Researcher: The target is a response regulatory domain-containing protein from Desulfuromonas sp.

Target sequence: MSSKKLKIMIVEDEKSVRESHTWFFEDLGNEVIFGEVPFSCDVWKGYSCTRNAPCADVLIIDHHLPGMKGLEFLADLKTKGCKRPFSNVLLISGDTTSIDMDKAKEIGVTVVQKPMEIEFLEAWLKNIKRPDDRQLNSIYLKSNKSDPN

The starting design is a 72-residue minibinder: SIAETAREAFALVDEVWAKLKAGRPVKRYLRRLIRYAVALSWAYKDPAFNTPEAVEAFERLIELIEEVRRNQ

Where does it sit?

Modeller: On a largely helical surface. The target offers hydrophobic side chains at Val17, Trp23, Phe24, Pro115 and Ile118, with acids such as Glu14, Asp27 and Glu122 around them. The binder meets these with its second and third helices and the loop between. Every structure and outcome here is a computer prediction, with nothing measured.

Researcher: Before I put K45R on the order sheet, does it hurt binding?

Modeller: No, it is predicted to be essentially neutral. The binder's loop residue Lys45 forms salt bridges with target Glu12 and Asp13, packs against Glu14 and lies near the like-charged Lys114. Arginine keeps all that and adds a bridge to target Asp62. Either positive side chain seems to suit this acidic patch, and the template, our best design so far, stays unchanged.

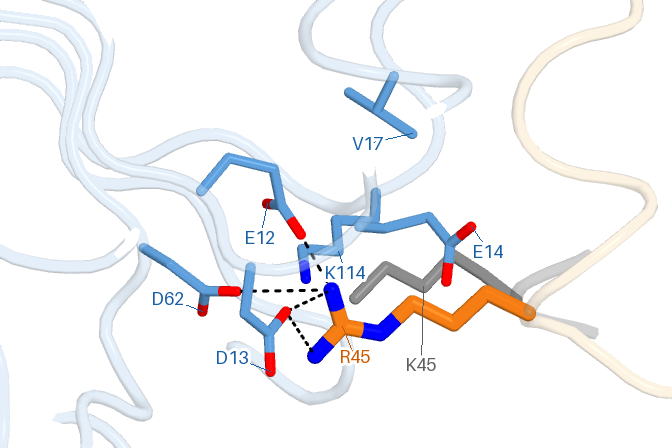
K45R near target Glu12, Asp13, Glu14, Asp62 and Lys114, with the old side chain gray, the new one orange and target residues blue. These views use one predicted model apiece and draw its polar contacts as dashes; a bond that most other predictions lack is treated as absent in the text.

Researcher: What consequence does S41I+K45N+I65Y have?

Modeller: Predicted binding becomes much weaker, with no reliable placement of the binder. In the template, Ser41 hydrogen-bonds to target Ser16 and Ser20, Lys45 pairs with acids, and Ile65 rests on target Trp23. The mutant removes a hydroxyl and a charge while adding bulk, and any of these could be responsible.

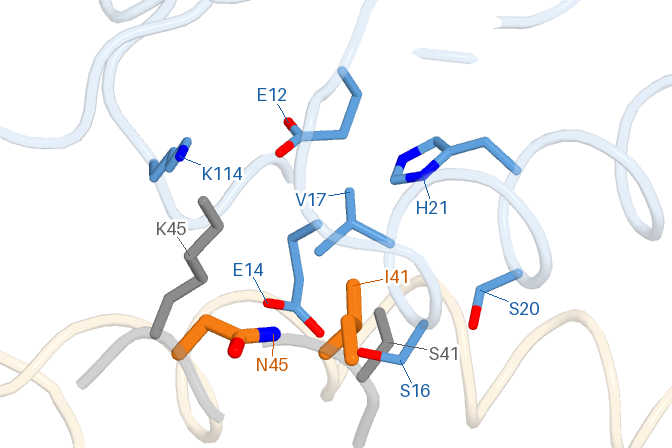
S41I and K45N, with target residues including Glu12, Ser16, Val17 and Ser20.

Researcher: What is the net effect of R35Y+A37Y+F58L?

Modeller: A large predicted loss, and the binding mode is again uncertain. Binder Arg35 normally lies against target Ile118 and pairs with Glu122, Ala37 grazes target Ser20, and Phe58 contacts target Ser16. Losing the charge or crowding the helix face with tyrosines might explain it, but the three cannot be separated.

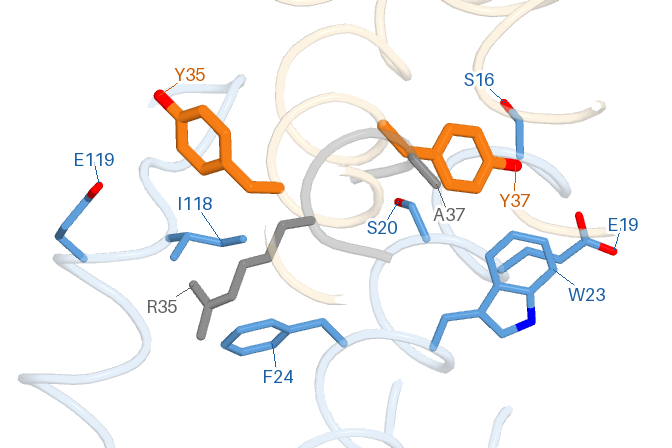
A37Y and R35Y, with target residues including Ser20, Trp23, Phe24 and Ile118.

Researcher: Does K21R improve binding, or is it a liability?

Modeller: It improves predicted binding and enters the template. Position 21, in the binder's first helix, has no consistent target contact with either side chain, so the effect appears indirect. Binder Ser41 trades its hydrogen bonds to target Ser16 and Ser20 for one to His21. Binder Tyr44 and Phe58 gain packing on target Val17, while Ile34 leaves target Asp27. The contacts don't reveal why arginine prompts this.

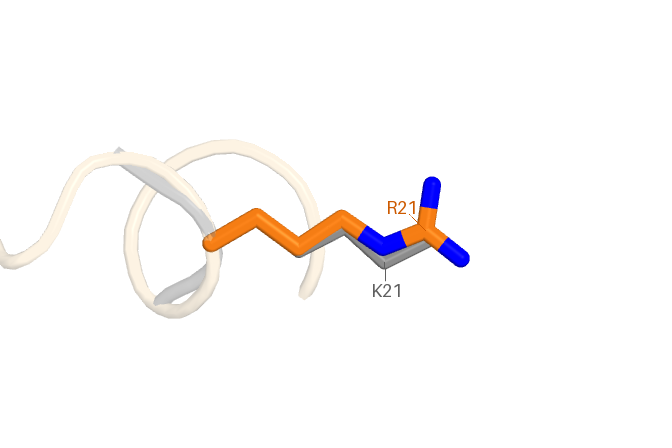
K21R, with the old binder overlaid on the new pose and no target residue close enough to draw.

Researcher: I'm thinking about R31K+A37R+I65L. Worth it?

Modeller: Probably not, as binding is predicted to fall sharply. Binder Arg31 pairs with target Asp27, but lysine turns to Glu122. The new Arg37 reaches target Glu19, Ser20 and Trp23, and Leu65 still contacts Trp23. The binder shifts, and its Val38, Ser41 and Tyr44 lose target Phe24, His21 and Glu14, respectively. The new contacts apparently fail to make up for that displacement.

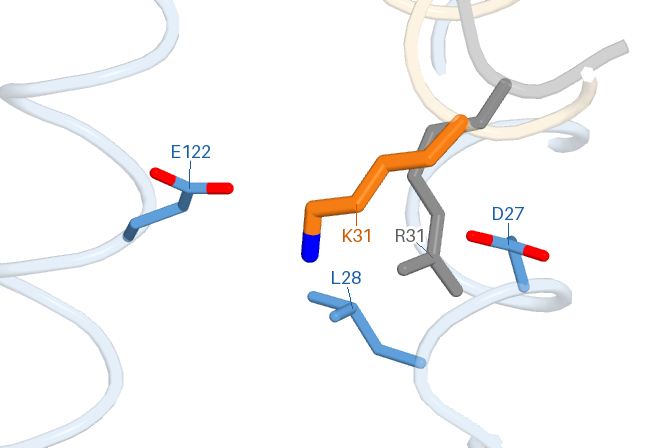
R31K with target Asp27, Leu28 and Glu122.

Researcher: Would ordering W42I+K45H+R69M cost us binding?

Modeller: Yes, predicted binding suffers badly. Binder Trp42 spans target His21, Ile92, Lys114, Pro115 and Met116, whereas isoleucine reaches only Pro115. His45 exchanges lysine's salt bridges for hydrogen bonds to target Glu12 and Gly94 and packing on Val17 and Ile92. Met69 keeps target Trp23 but loses arginine's bridge to Glu26. Removing the broad indole ring is a plausible cause, though two charges go with it.

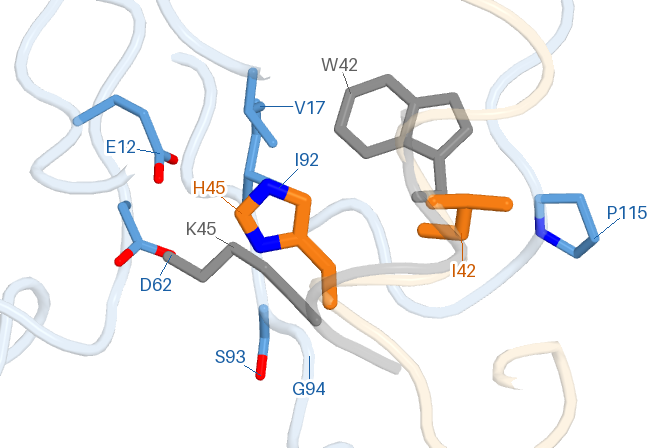
K45H and W42I, with the old binder overlaid on the new pose, near target residues including Glu12, Ile92, Gly94 and Pro115.

Researcher: What does R35H+E66I do to binding?

Modeller: It becomes weaker in the prediction. Binder His35 packs against target Phe24 and Ile118 but lacks arginine's bridge to Glu122. Ile66, in the third helix, retains target Trp23 and removes an acid close to target Glu19. That relief sounds helpful, which makes position 35 the likelier cause, though this mutant cannot settle it.

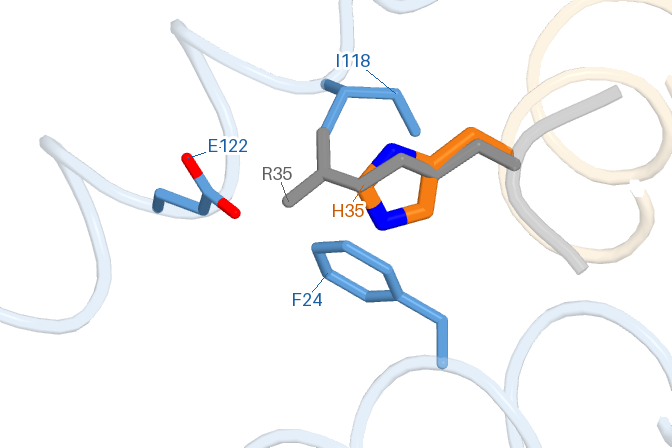
R35H with target Phe24, Ile118 and Glu122.

Researcher: What is the net effect of giving the template W17F+A39V?

Modeller: A predicted net gain, and both are carried forward. Binder position 17, in the first helix, has no persistent target contact before or after. In the second helix, valine reaches target Ile118 where Ala39 did not. A little more hydrophobic surface would suit that neighbour, but the phenylalanine could contribute through the binder's own packing.

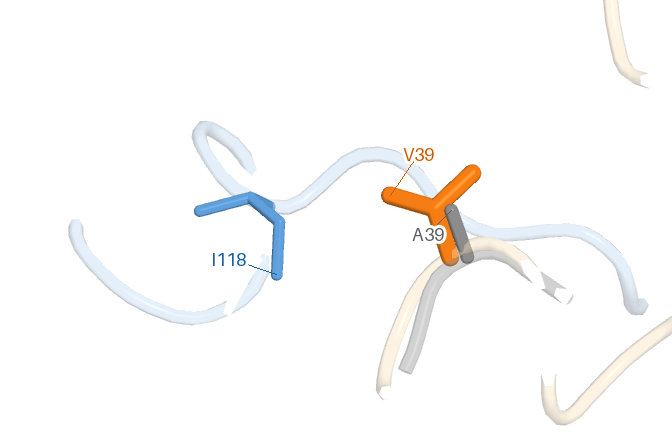
A39V beside target Ile118.

Researcher: Is R32E+N50E+E53L an improvement or a liability?

Modeller: A predicted improvement, so it becomes the template. These positions lie in the binder's second helix, the following loop and the third helix, and none holds a target contact in either form. The loop's contacts change, however. Binder Lys45 leaves target Glu12, Asp13 and Val17 and forms a salt bridge with Glu14. Binder Asp46 now pairs with target Lys114, and Phe49 packs against that same lysine. A better-seated loop may explain the gain, without singling out one mutation.

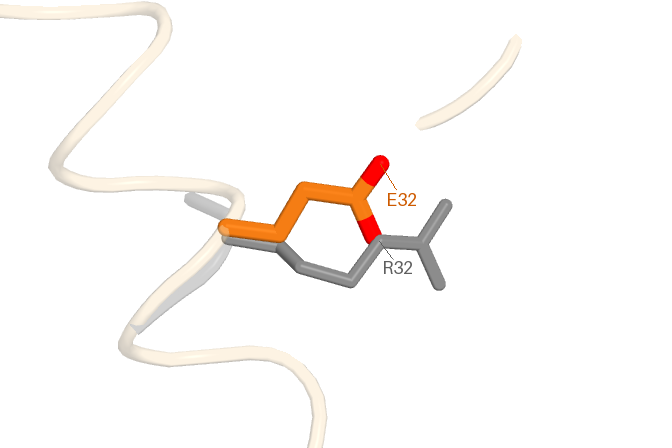
R32E, with no target residue close enough to draw.

Researcher: Is R35K worth trying?

Modeller: Probably not, since predicted binding falls. Like arginine, the binder's lysine packs on target Ile118 and pairs with Glu122, so the contacts don't explain the drop. Arginine's greater reach and flat, multiply hydrogen-bonding tip may fit better. That would also be consistent with the histidine and tyrosine mutants.

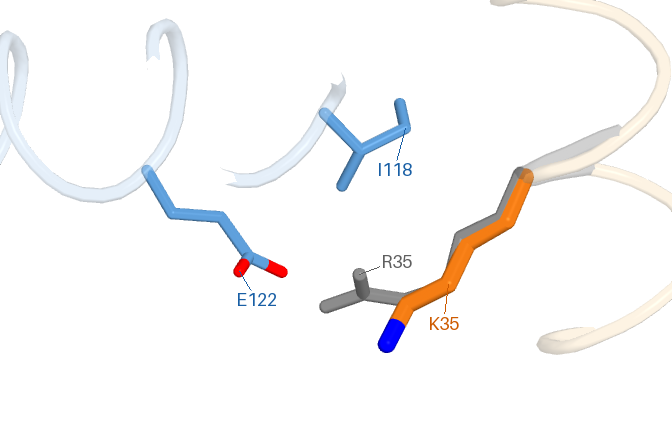
R35K with target Ile118 and Glu122.

Researcher: Before I order A48D, does it hurt binding?

Modeller: Yes, the prediction is weaker. Ala48 sits in the binder's loop without a regular target contact, and aspartate just brushes target Gly94 and Asp95. An acid beside another acid may be unwelcome, or it may disturb the loop.

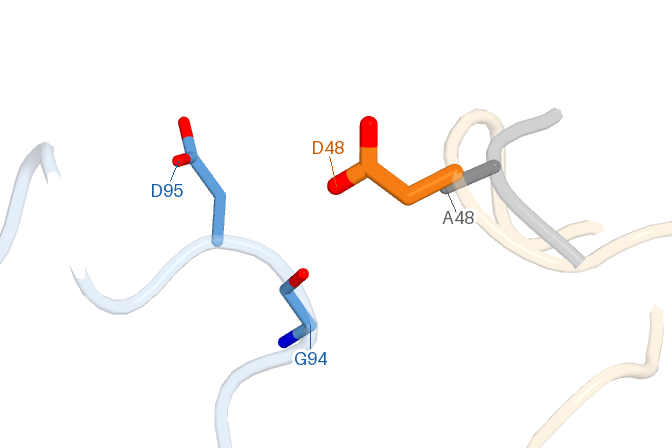
A48D near target Gly94 and Asp95.

Researcher: What follows from V13L+V26P+E59R?

Modeller: Weaker predicted binding. The positions lie in the binder's first helix, the loop after it and the third helix, with no lasting target contact before or after. Binder Arg69 even regains its bridge to target Glu26, so the interface contacts offer no explanation.

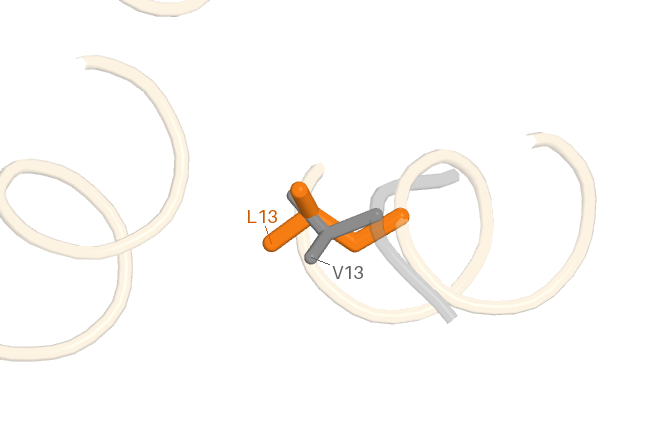
V13L, with no target residue close enough to draw.

Researcher: And the net effect of R35K+A48D+I65L?

Modeller: A predicted net loss. Binder Lys35 keeps target Ile118 and Glu122, Asp48 finds no steady partner, and Leu65 stays on target Trp23 as isoleucine does. The first two mutations each lower the prediction alone, so this says little about leucine.

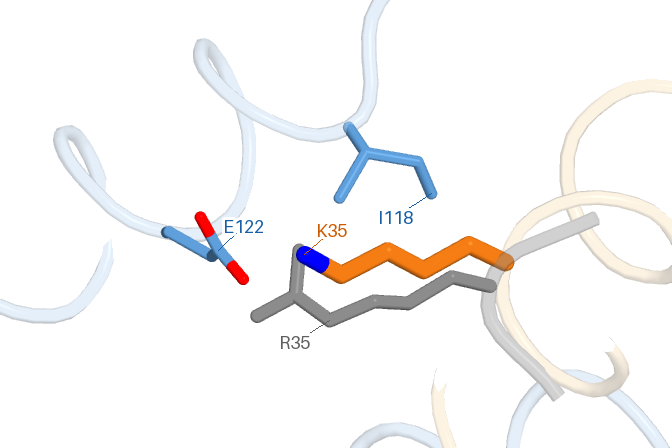
R35K in this combination, with target Ile118 and Glu122.

Researcher: Does Y29I+R35K+T51H help or hinder?

Modeller: It is a predicted liability. Binder positions 29, in the second helix, and 51, in the loop, stay out of regular contact. Lys35 adds target Phe24 to its partners Ile118 and Glu122, while binder Arg31 loses its bridge to target Asp27. That loss could matter, although R35K alone is already unfavorable.

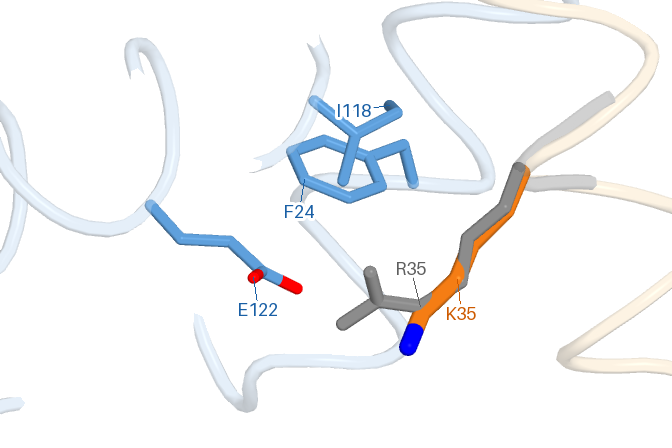
R35K with target Phe24, Ile118 and Glu122.

Researcher: How about R31L? Worth it?

Modeller: Probably not, as a steep fall in binding is predicted. Binder Arg31 forms a salt bridge with target Asp27, which the shorter, uncharged leucine only skims. This single mutation suggests the pair is an important anchor, consistent with the earlier lysine mutant, which also gives up Asp27.

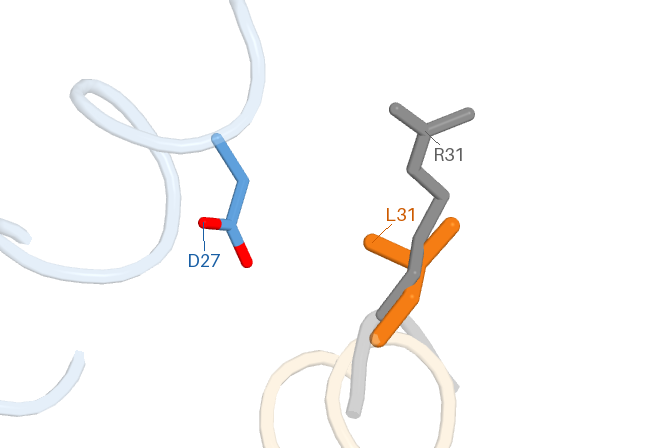
R31L beside target Asp27.

Researcher: If I order A48D+T51H, does binding suffer?

Modeller: Yes, it is predicted to. Unlike alanine, the binder's Asp48 here hydrogen-bonds to target His64 and packs on Gly94. Position 51 remains without a stable contact. Even with these partners, aspartate fares worse than the template, as it does in every mutant containing it.

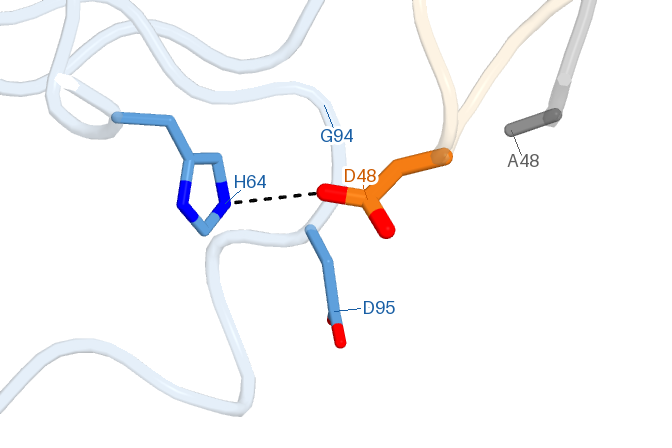
A48D with target His64, Gly94 and Asp95.

Researcher: Which design comes out best overall?

Modeller: The one carrying W17F+K21R+R32E+A39V+N50E+E53L. Its predicted binding is far better than the start's, and its interface is modelled with confidence.

Final sequence: SIAETAREAFALVDEVFAKLRAGRPVKRYLRELIRYAVVLSWAYKDPAFETPLAVEAFERLIELIEEVRRNQ

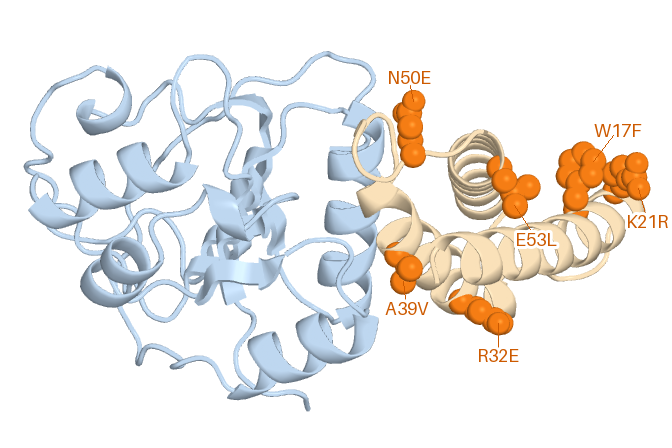
The final complex, with the target pale blue, the binder pale orange and side chains that differ from the start as orange spheres.

Researcher: So what does this target want from a binder?

Modeller: The predictions favor arginines at binder positions 31 and 35, facing target Asp27 and Glu122. Both are supported by single mutations. Between and beside them, the model places hydrophobic Ile34 and Val38 against target Phe24, with Ser41 hydrogen-bonding to target His21 and the large Trp42 spanning target Ile92 and Lys114 to Met116. From the third helix, Phe58 covers target Val17, while Ile62 and Ile65 meet target Trp23. These roles rest on contacts and combined mutations, so they are less certain.

In the binder's loop, the predictions favor a positive residue at 45 near target Glu14, with acidic Asp46 and aromatic Phe49 against target Lys114. They disfavor aspartate at 48 and replacing either anchoring arginine, even by lysine at 35. Bulky side chains at 37 or 41 also deserve caution. Positions outside the interface are worth exploring, since the retained mutations mostly lie there and seem to act by adjusting how the contact residues sit.